Client: The target is an SGNH hydrolase-type esterase domain-containing protein from Bacteroidota.

Target sequence: MKLRYLLKVVLALLMVSCSGRVQESKKIIAIGDSNGAFDYGWVAQLQKLLPNDVIYNTSVPGNTIGFDNLGQTRLNTLTNLETYLKEAQDSLKTVDYVVIMLGTNDSKYVFRDQKEEVLANMDTLISSIRYFFKDSKVPQILLVAPPPYGDDSILAEKYNGGNGRVKLLAGEYAKLAKQNHCEFVDVYHVFENTFMNYSKDGVHLNEEGQRIIAQNIFKKIK

Starting minibinder: MKIKEEKLIFSFKDKNGDEYEVWRVLYDNKDEKKSKFPLILKFFGKNKKTGEFTKLGSPRFLKK

Co-folded model of the target and the binder:
Amino acid sequence: MKLRYLLKVVLALLMVSCSGRVQESKKIIAIGDSNGAFDYGWVAQLQKLLPNDVIYNTSVPGNTIGFDNLGQTRLNTLTNLETYLKEAQDSLKTVDYVVIMLGTNDSKYVFRDQKEEVLANMDTLISSIRYFFKDSKVPQILLVAPPPYGDDSILAEKYNGGNGRVKLLAGEYAKLAKQNHCEFVDVYHVFENTFMNYSKDGVHLNEEGQRIIAQNIFKKIK
Amino acid sequence: MKIKEEKLIFSFKDKNGDEYEVWRVLYDNKDEKKSKFPLILKFFGKNKKTGEFTKLGSPRFLKK
């Protein structure tokens, strides 16, 4: 074989090998609340598991799906959704995934009679994201059921009954994800019997708990 | 069914500048003879230029 043919074959093999190892960066929007917003939160932990991907984090402490929590429109994801999606799109250019973990604040005592509204708000959030992206690549959506609350005995009164409400919400999220053709991760049941190993206040997870959330999300979107 | 409430949730523009709205509409369902659920909640996208509505998500049936 002439040296020129050998060099062309080697170069072609090297280019194929490089192409086979080149993986495009995923562009991810994260929508969440306090657990998603912490510097050590599940979004930050997920970014560590996905070093070649870019995550735009819209999480806000106190965020709900569609209530003006504490009387504040800034804590209402639906009201702020256009701003979140436009800013994320401007930063990311394209969007491959939207990861949503909300429902903890929607399960506060003040919202105790609003389960169907919470579910309607999540259904709307999913549909609105797809409507916003209808003229481009529509991202895949991962719906994440939120972690438990602790028992009422350790909770501030504003959270009373929250664990029961989040448990019911997690079950309904599984059905809603199927109905909306979303991927689904059930973080509630990941922690159902162990939550207090990872939370002092019965609401927020420590860094290890956040990492467990991120690991479960990573397994789904990797 | 009669519209009981309607609310603009948010609006946005696409990259061509065309404007869209997302609406929440609550329907009074009390006149239905089989009404286990007195209220029906639906969501729509509206194209502001054409006035066309697009159903978003699935209807939700709310208790009294």
């Amino acid at each position: 074989m002439k040296l020129r043919y050998l060099l062309k074959v080697v170069l072609a093999l090297l280019m194929v090998s490089c192409s086979g190892r080149v993986q495009e960066s995923k562009k991810i929007i994260a929508i969440g609340d306090s657990n998603g917003a912490f510097d050590y939160g599940w979004v930050a932990q997920l970014q560590k598991l996905l070093p070649n991907d870019v995550i735009y984090n819209t999480s806000v402490p106190g965020n709900t799906i569609g209530f003006d929590n504490l009387g504040q429109t800034r804590l209402n994801t639906l009201t702020n959704l256009e701003t979140y999606l436009k800013e994320a799109q401007d930063s990311l250019k394209t969007v491959d995934y939207v990861v949503i973990m909300l429902g903890t604040n929607d399960s506060k005592y003040v919202f105790r009679d609003q389960k169907e509204e919470v579910l309607a708000n999540m259904d709307t959030l999913i549909s609105s994201i797809r409507y916003f992206f209808k003229d481009s690549k529509v991202p895949q959506i991962l719906l994440v059921a939120p972690p438990p609350y602790g028992d009422d005995s350790i909770l501030a009164e504003k959270y009373n009954g929250g664990n029961g409400r989040v448990k019911l919400l997690a079950g309904e999220y599984a059905k809603l994800a199927k109905q909306n053709h979303c991927e689904f991760v059930d973080v509630y049941h990941v922690f159902e019997n162990t939550f207090m190993n990872y939370s002092k206040d019965g609401v927020h997870l420590n860094e290890e708990g956040q990492r467990i959330i991120a690991q479960n999300i990573f397994k789904k979107i990797k | 069914m009669k519209i009981k409430e309607e609310k603009l949730i948010f609006s946005f523009k696409d990259k061509n500048g065309d404007e869209y709205e997302v609406w929440r509409v609550l329907y009074d369902n009390k006149d239905e003879k089989k009404s286990k659920f007195p209220l029906i909640l639906k969501f729509f996208g509206k194209n502001k230029k054409t006035g066309e509505f697009t159903k978003l998500g699935s209807p939700r049936f709310l208790k009294k």

Consultant: Every structure and change in binding discussed here is predicted, not measured.

Client: For the first round, what's the verdict on L41Y/N47F/L62Y?

Consultant: Unfavourable, with much weaker predicted binding. In the starting design, our template, L62 rests against the target's E116, while L41 only grazes target E117 and A120, and N47 grazes target Y131. The variant has no reliable bound arrangement. The added rings may crowd the interface, but no single swap can be blamed.

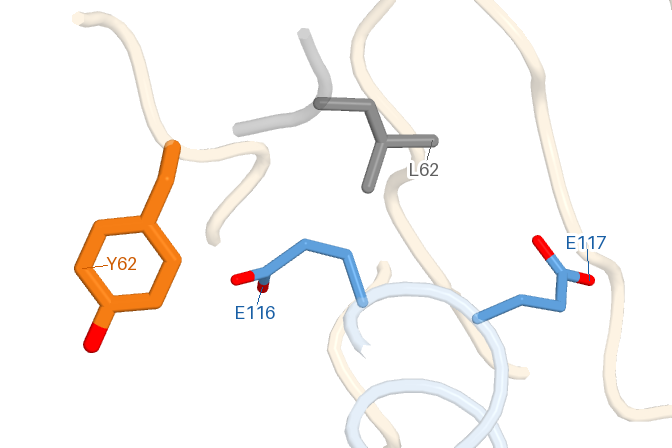
L62Y overlaid on the template's pose, with the old side chain gray, the new one orange, and target E116 and E117 blue. Dashes in these pictures mark polar contacts in a single prediction; a bond that most other predictions lack is treated as absent in the text.

Client: Would F10T/R60S/L62H be a step backward for this binder?

Consultant: Yes, predicted binding worsens sharply. The template's F10 packs against target L81, E82 and S128. Its R60 forms a salt bridge with target E116 and lies along L119 and A120, and its L62 also meets E116. The variant finds no convincing fit, perhaps because threonine and serine cover much less surface, though the swaps' effects can't be separated.

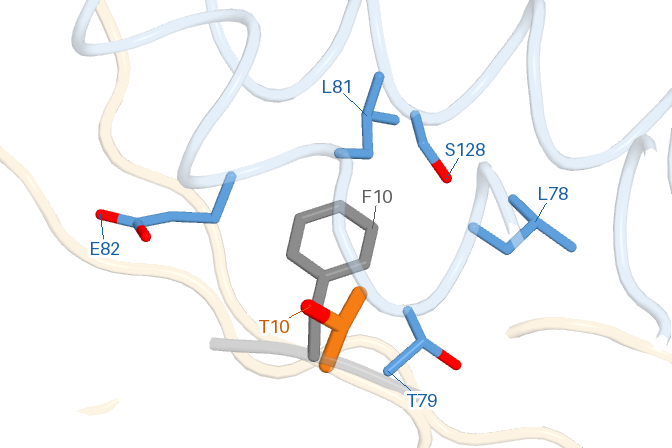
F10T overlaid on the template's pose, near target L81, E82 and S128.

Client: Is G45L harmful or helpful to the complex with the target?

Consultant: Very harmful, by prediction. G45, in the binder's third strand, just brushes target Y131, and with leucine the binder can't be placed reliably. Glycine has no side chain, so it may leave room that the tyrosine or neighbouring binder residues need.

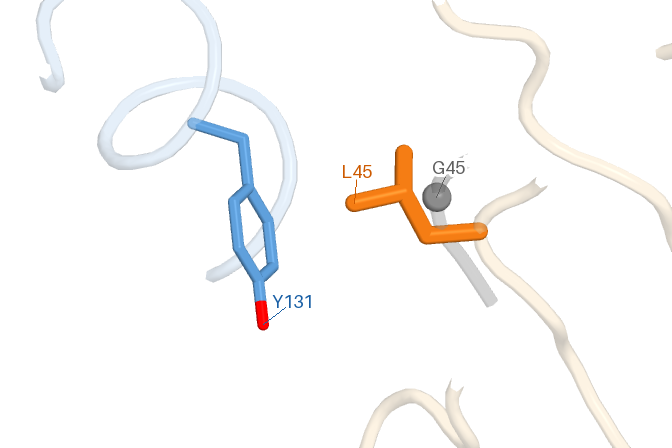
G45L beside target Y131.

Client: Does the F12K variant enhance binding to the target?

Consultant: No, it reduces predicted binding. F12, on the binder's first strand, lies against target E82, Y131 and F132. Lysine could in principle pair with the glutamate, but no dependable pose emerges. In this template, a flexible charged chain seems a poor substitute for a ring beside those aromatics.

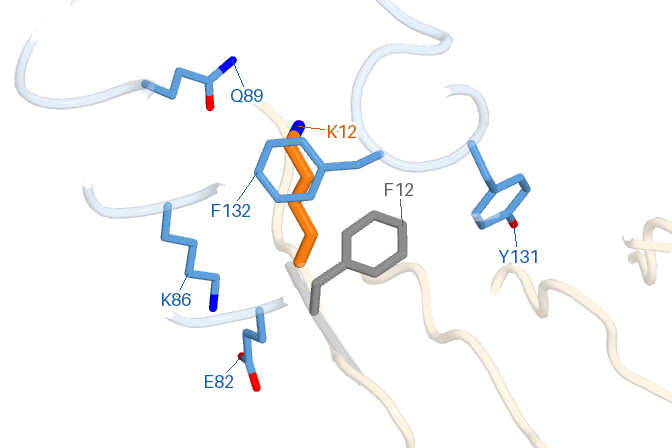
F12K with target E82, Y131 and F132.

Client: What's the verdict on K15M?

Consultant: Unfavourable: modelled binding is far weaker. K15 sits in a binder loop, only skimming target D135, and the methionine variant has no settled placement. Losing a charge attraction could matter, but so light a contact doesn't explain so large a drop.

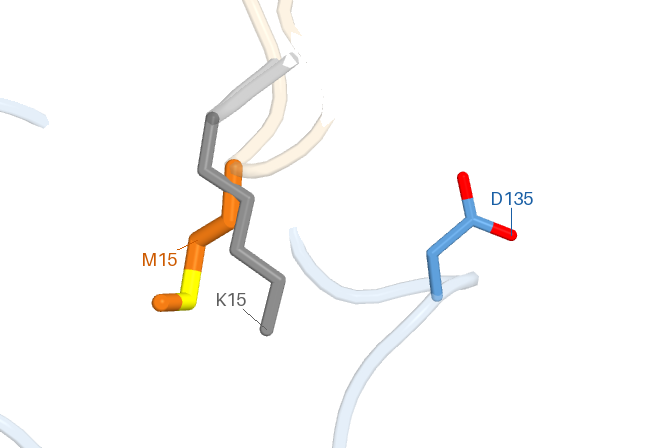
K15M near target D135.

Client: Would F10Y be a step backward?

Consultant: Yes, a large one in predicted binding. The binder's F10 nestles against target L81, E82 and S128. Tyrosine adds only a hydroxyl, yet the pose becomes uncertain. The site may be too snug for it, or may bury it without a hydrogen-bond partner.

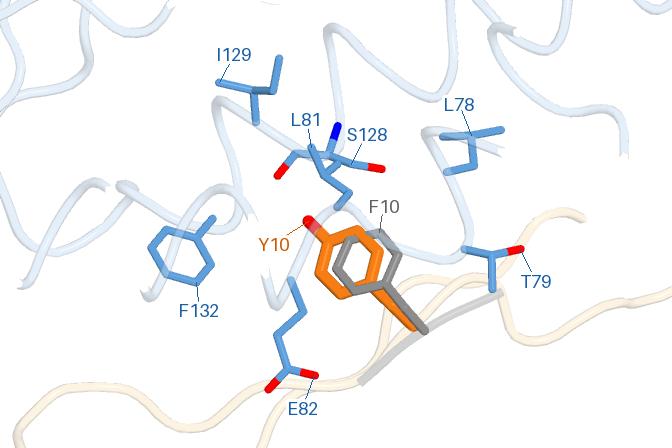
F10Y among target L81, E82, S128 and F132.

Client: Is L41T harmful or helpful?

Consultant: Strongly harmful, the prediction says. L41, on the binder's third strand, hardly reaches target E117 and A120, and the variant lacks a trustworthy pose. Those contacts don't account for the loss; leucine might instead support neighbouring binder side chains.

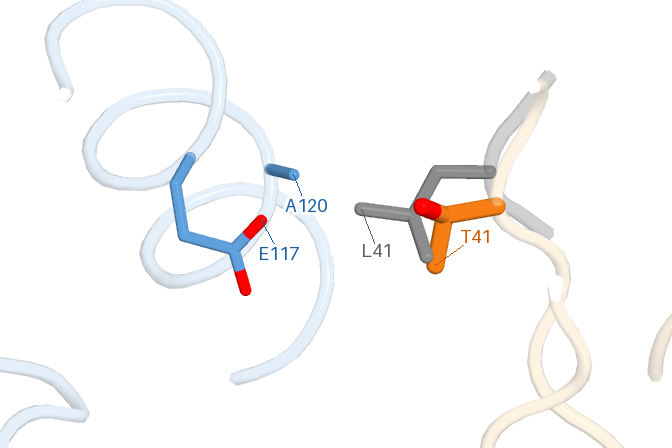
L41T overlaid on the template's pose, near target E117 and A120.

Client: Does G57K enhance binding?

Consultant: No, computed binding falls steeply. The backbone of G57, in a binder loop, hydrogen-bonds to target S127, whereas the variant has no clear docking position. Lysine could make the same backbone bond, so its bulk or narrower range of backbone angles is the likelier problem. The starting design remains the template.

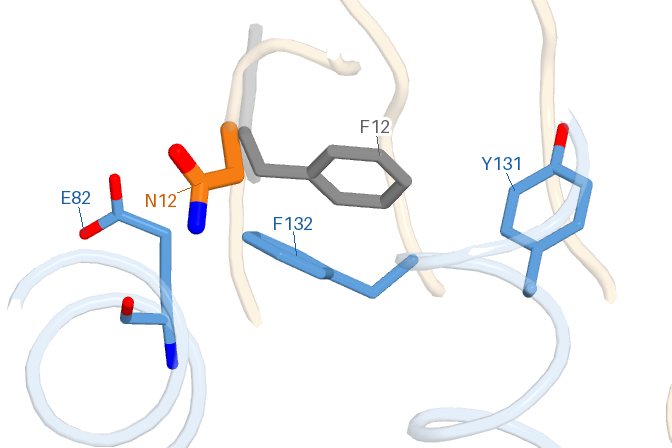
G57K overlaid on the template's pose, near target D123, T124 and S127.

Client: Going back over one swap, what's the verdict on F12N by itself?

Consultant: Unfavourable, with far weaker predicted binding than the starting design, and that round belongs just before G57K. The binder gives up the ring that meets target E82, Y131 and F132, and no credible pose remains. Small, polar asparagine probably can't replace that packing in this template.

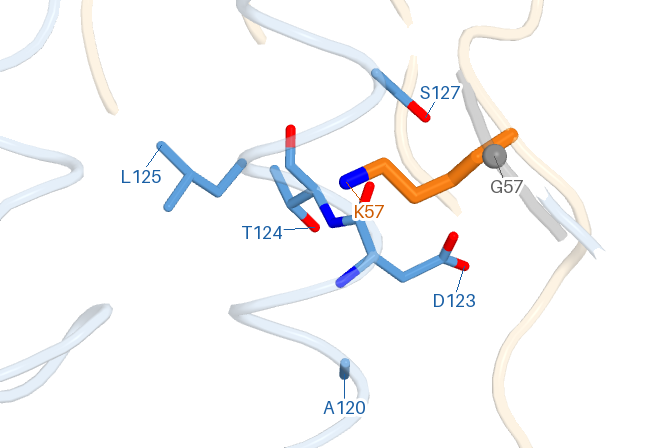
G57K on the starting pose, with target D123, T124 and S127.

Client: Would R60L be a step backward?

Consultant: No, a big step forward in predicted binding, and it becomes the template. On the binder's fifth strand, leucine gives up the salt bridge to target E116, keeps the packing against L119 and A120, and adds D123. A compact nonpolar side chain seems to suit this stretch of helix.

Elsewhere, binder I9 gains target T124, binder V22 gains target S128, and binder K13 makes a backbone hydrogen bond to target E82. Binder F43 leaves target A120, and the backbone bonds from binder G57 and S58 to target S127 and D123 disappear. Some benefit may come from that wider resettling.

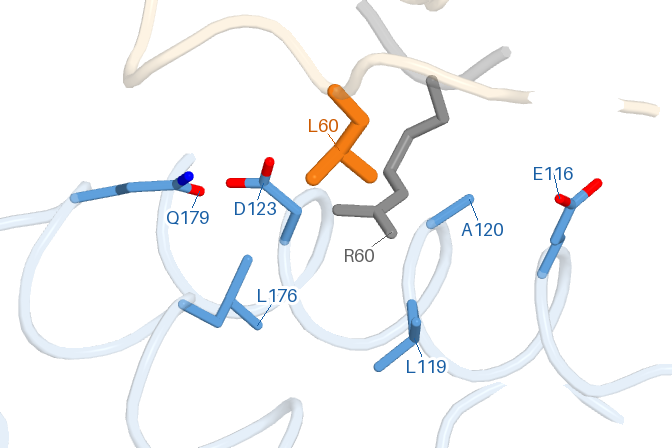
R60L with target E116, L119, A120 and D123.

Client: Is K64E harmful or helpful to the complex?

Consultant: Predicted to be very harmful. K64, the binder's last residue, makes a backbone hydrogen bond to target E116, and the variant has no dependable fit. Reversing the charge puts an acid near an acid, so repulsion is a plausible cause.

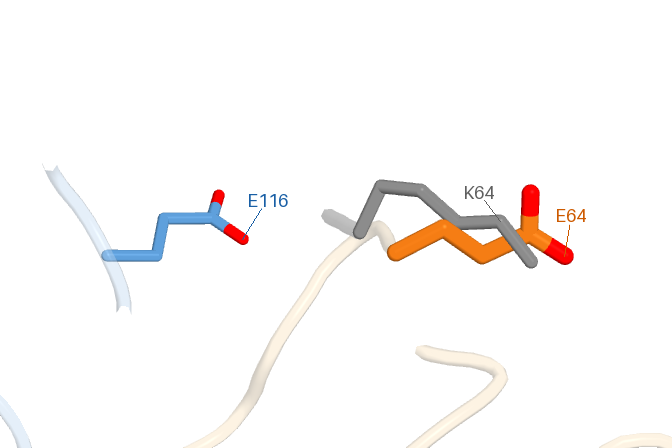
K64E beside target E116.

Client: Does the F43L variant enhance binding?

Consultant: Yes, it enhances predicted binding and is carried forward. On the binder's third strand, leucine packs against target D123 and T124, as phenylalanine does. Binder P59 gains a backbone hydrogen bond to target Q179, while binder S58 loses its bonds to target Q179 and N180, and binder L60 eases off target A120. The smaller side chain may let the sheet sit more comfortably, though the contacts give no clear explanation.

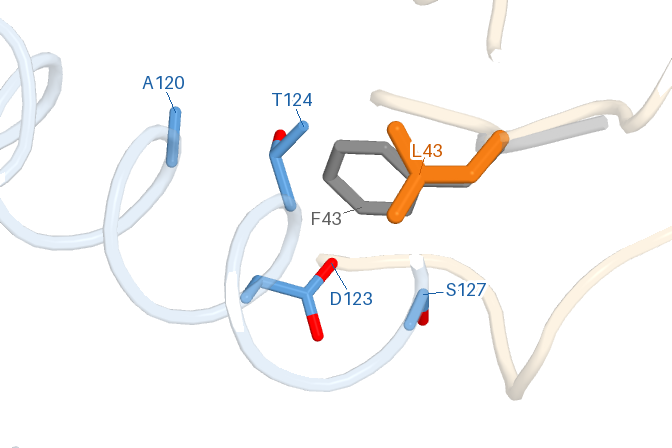
F43L with target D123, T124 and S127.

Client: What's the verdict on K13T/L43F/L60R?

Consultant: Unfavourable, with much weaker binding expected. The template's K13 has a backbone bond to target E82, its L43 meets target D123 and T124, and its L60 now only lightly touches the area around target L119 and A120. The variant can't be positioned with confidence. Undoing both accepted swaps probably hurts, but K13T's share is unknown.

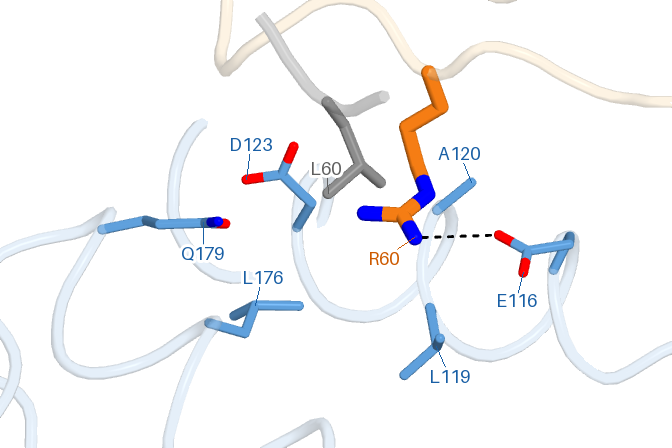
L60R with target E116, L119, A120 and D123.

Client: Would F12N/L56I/S58N be a step backward?

Consultant: No, a step forward in modelled binding, giving a new template. Binder N12 keeps target F132 but loses E82 and Y131. In the binder's loop, I56 retains leucine's packing against target S127 and Y131, while N58 loses serine's contact with target Q179 and has no lasting partner.

The pose also shifts. Binder F10 trades target L81 for Y131, and binder S11 forms backbone hydrogen bonds to target E82 and K86. Binder I9 leaves target L78, and binder K13 loses its bond to target E82.

F12N alone is very damaging in the starting design, so context appears to matter: F10 may now cover for the missing ring. No individual swap can take the credit.

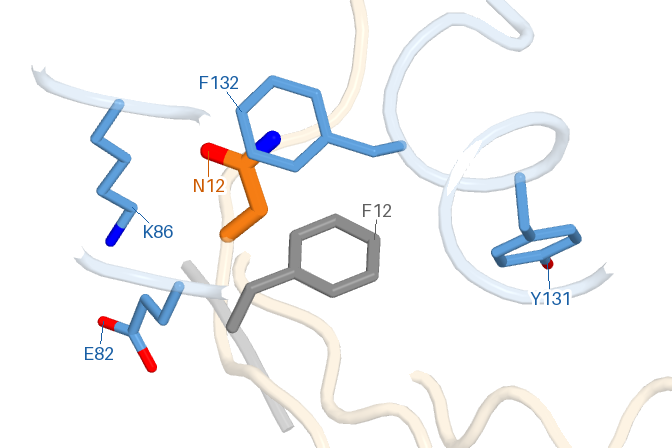
F12N with target E82, K86, Y131 and F132.

Client: Is K7L harmful or helpful?

Consultant: Neither; it's predicted to be roughly neutral, so the template keeps K7. That first-strand lysine hydrogen-bonds to target T79, whereas leucine makes no persistent contact. The bond apparently adds little, perhaps because water serves those groups about as well.

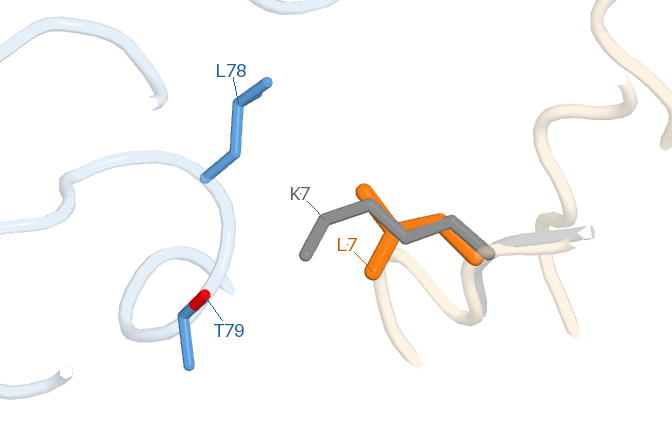
K7L near target L78 and T79.

Client: Which design is best overall?

Consultant: The one carrying F12N/F43L/L56I/S58N/R60L, with a confidently modelled interface and far better predicted binding than the start.

Its sequence: MKIKEEKLIFSNKDKNGDEYEVWRVLYDNKDEKKSKFPLILKLFGKNKKTGEFTKIGNPLFLKK

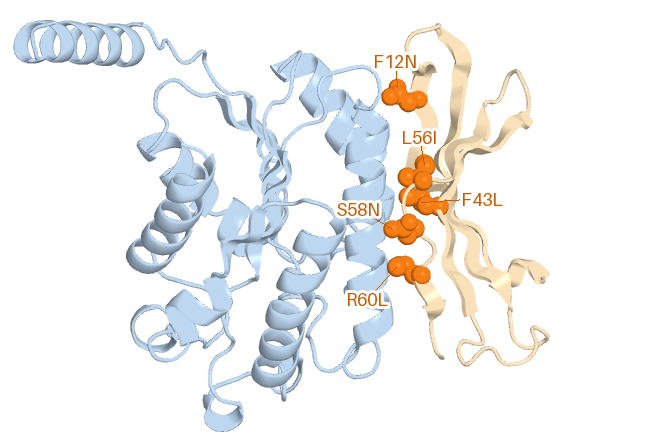
The final complex, with the target pale blue, the binder pale orange and the side chains that differ from the start as orange spheres.

Client: What does this target want from a binder?

Consultant: The predictions favour nonpolar packing along its helices, supported by hydrogen bonds. Keep phenylalanine at binder position 10, against target E82, S128, Y131 and F132, with binder Y20, V22 and I56 also gathered around Y131. Leucine is favoured over arginine at binder position 60, by target A120 and D123, and over phenylalanine at 43, which ends up by target S127. These are the gains traceable to single swaps.

Binder I9 and R24 meet target T124, with R24 hydrogen-bonding to it and N121, and binder L62 rests on target E116. Backbone bonds from binder S11, K15 and K63 add support.

The predictions argue against tyrosine at binder position 10, bulky replacements for G45 or G57, threonine at 41, methionine at 15 and an acid at 64. Position 12 depends on its setting: losing the ring is costly in the starting design, and asparagine is accepted only alongside other swaps in a shifted pose.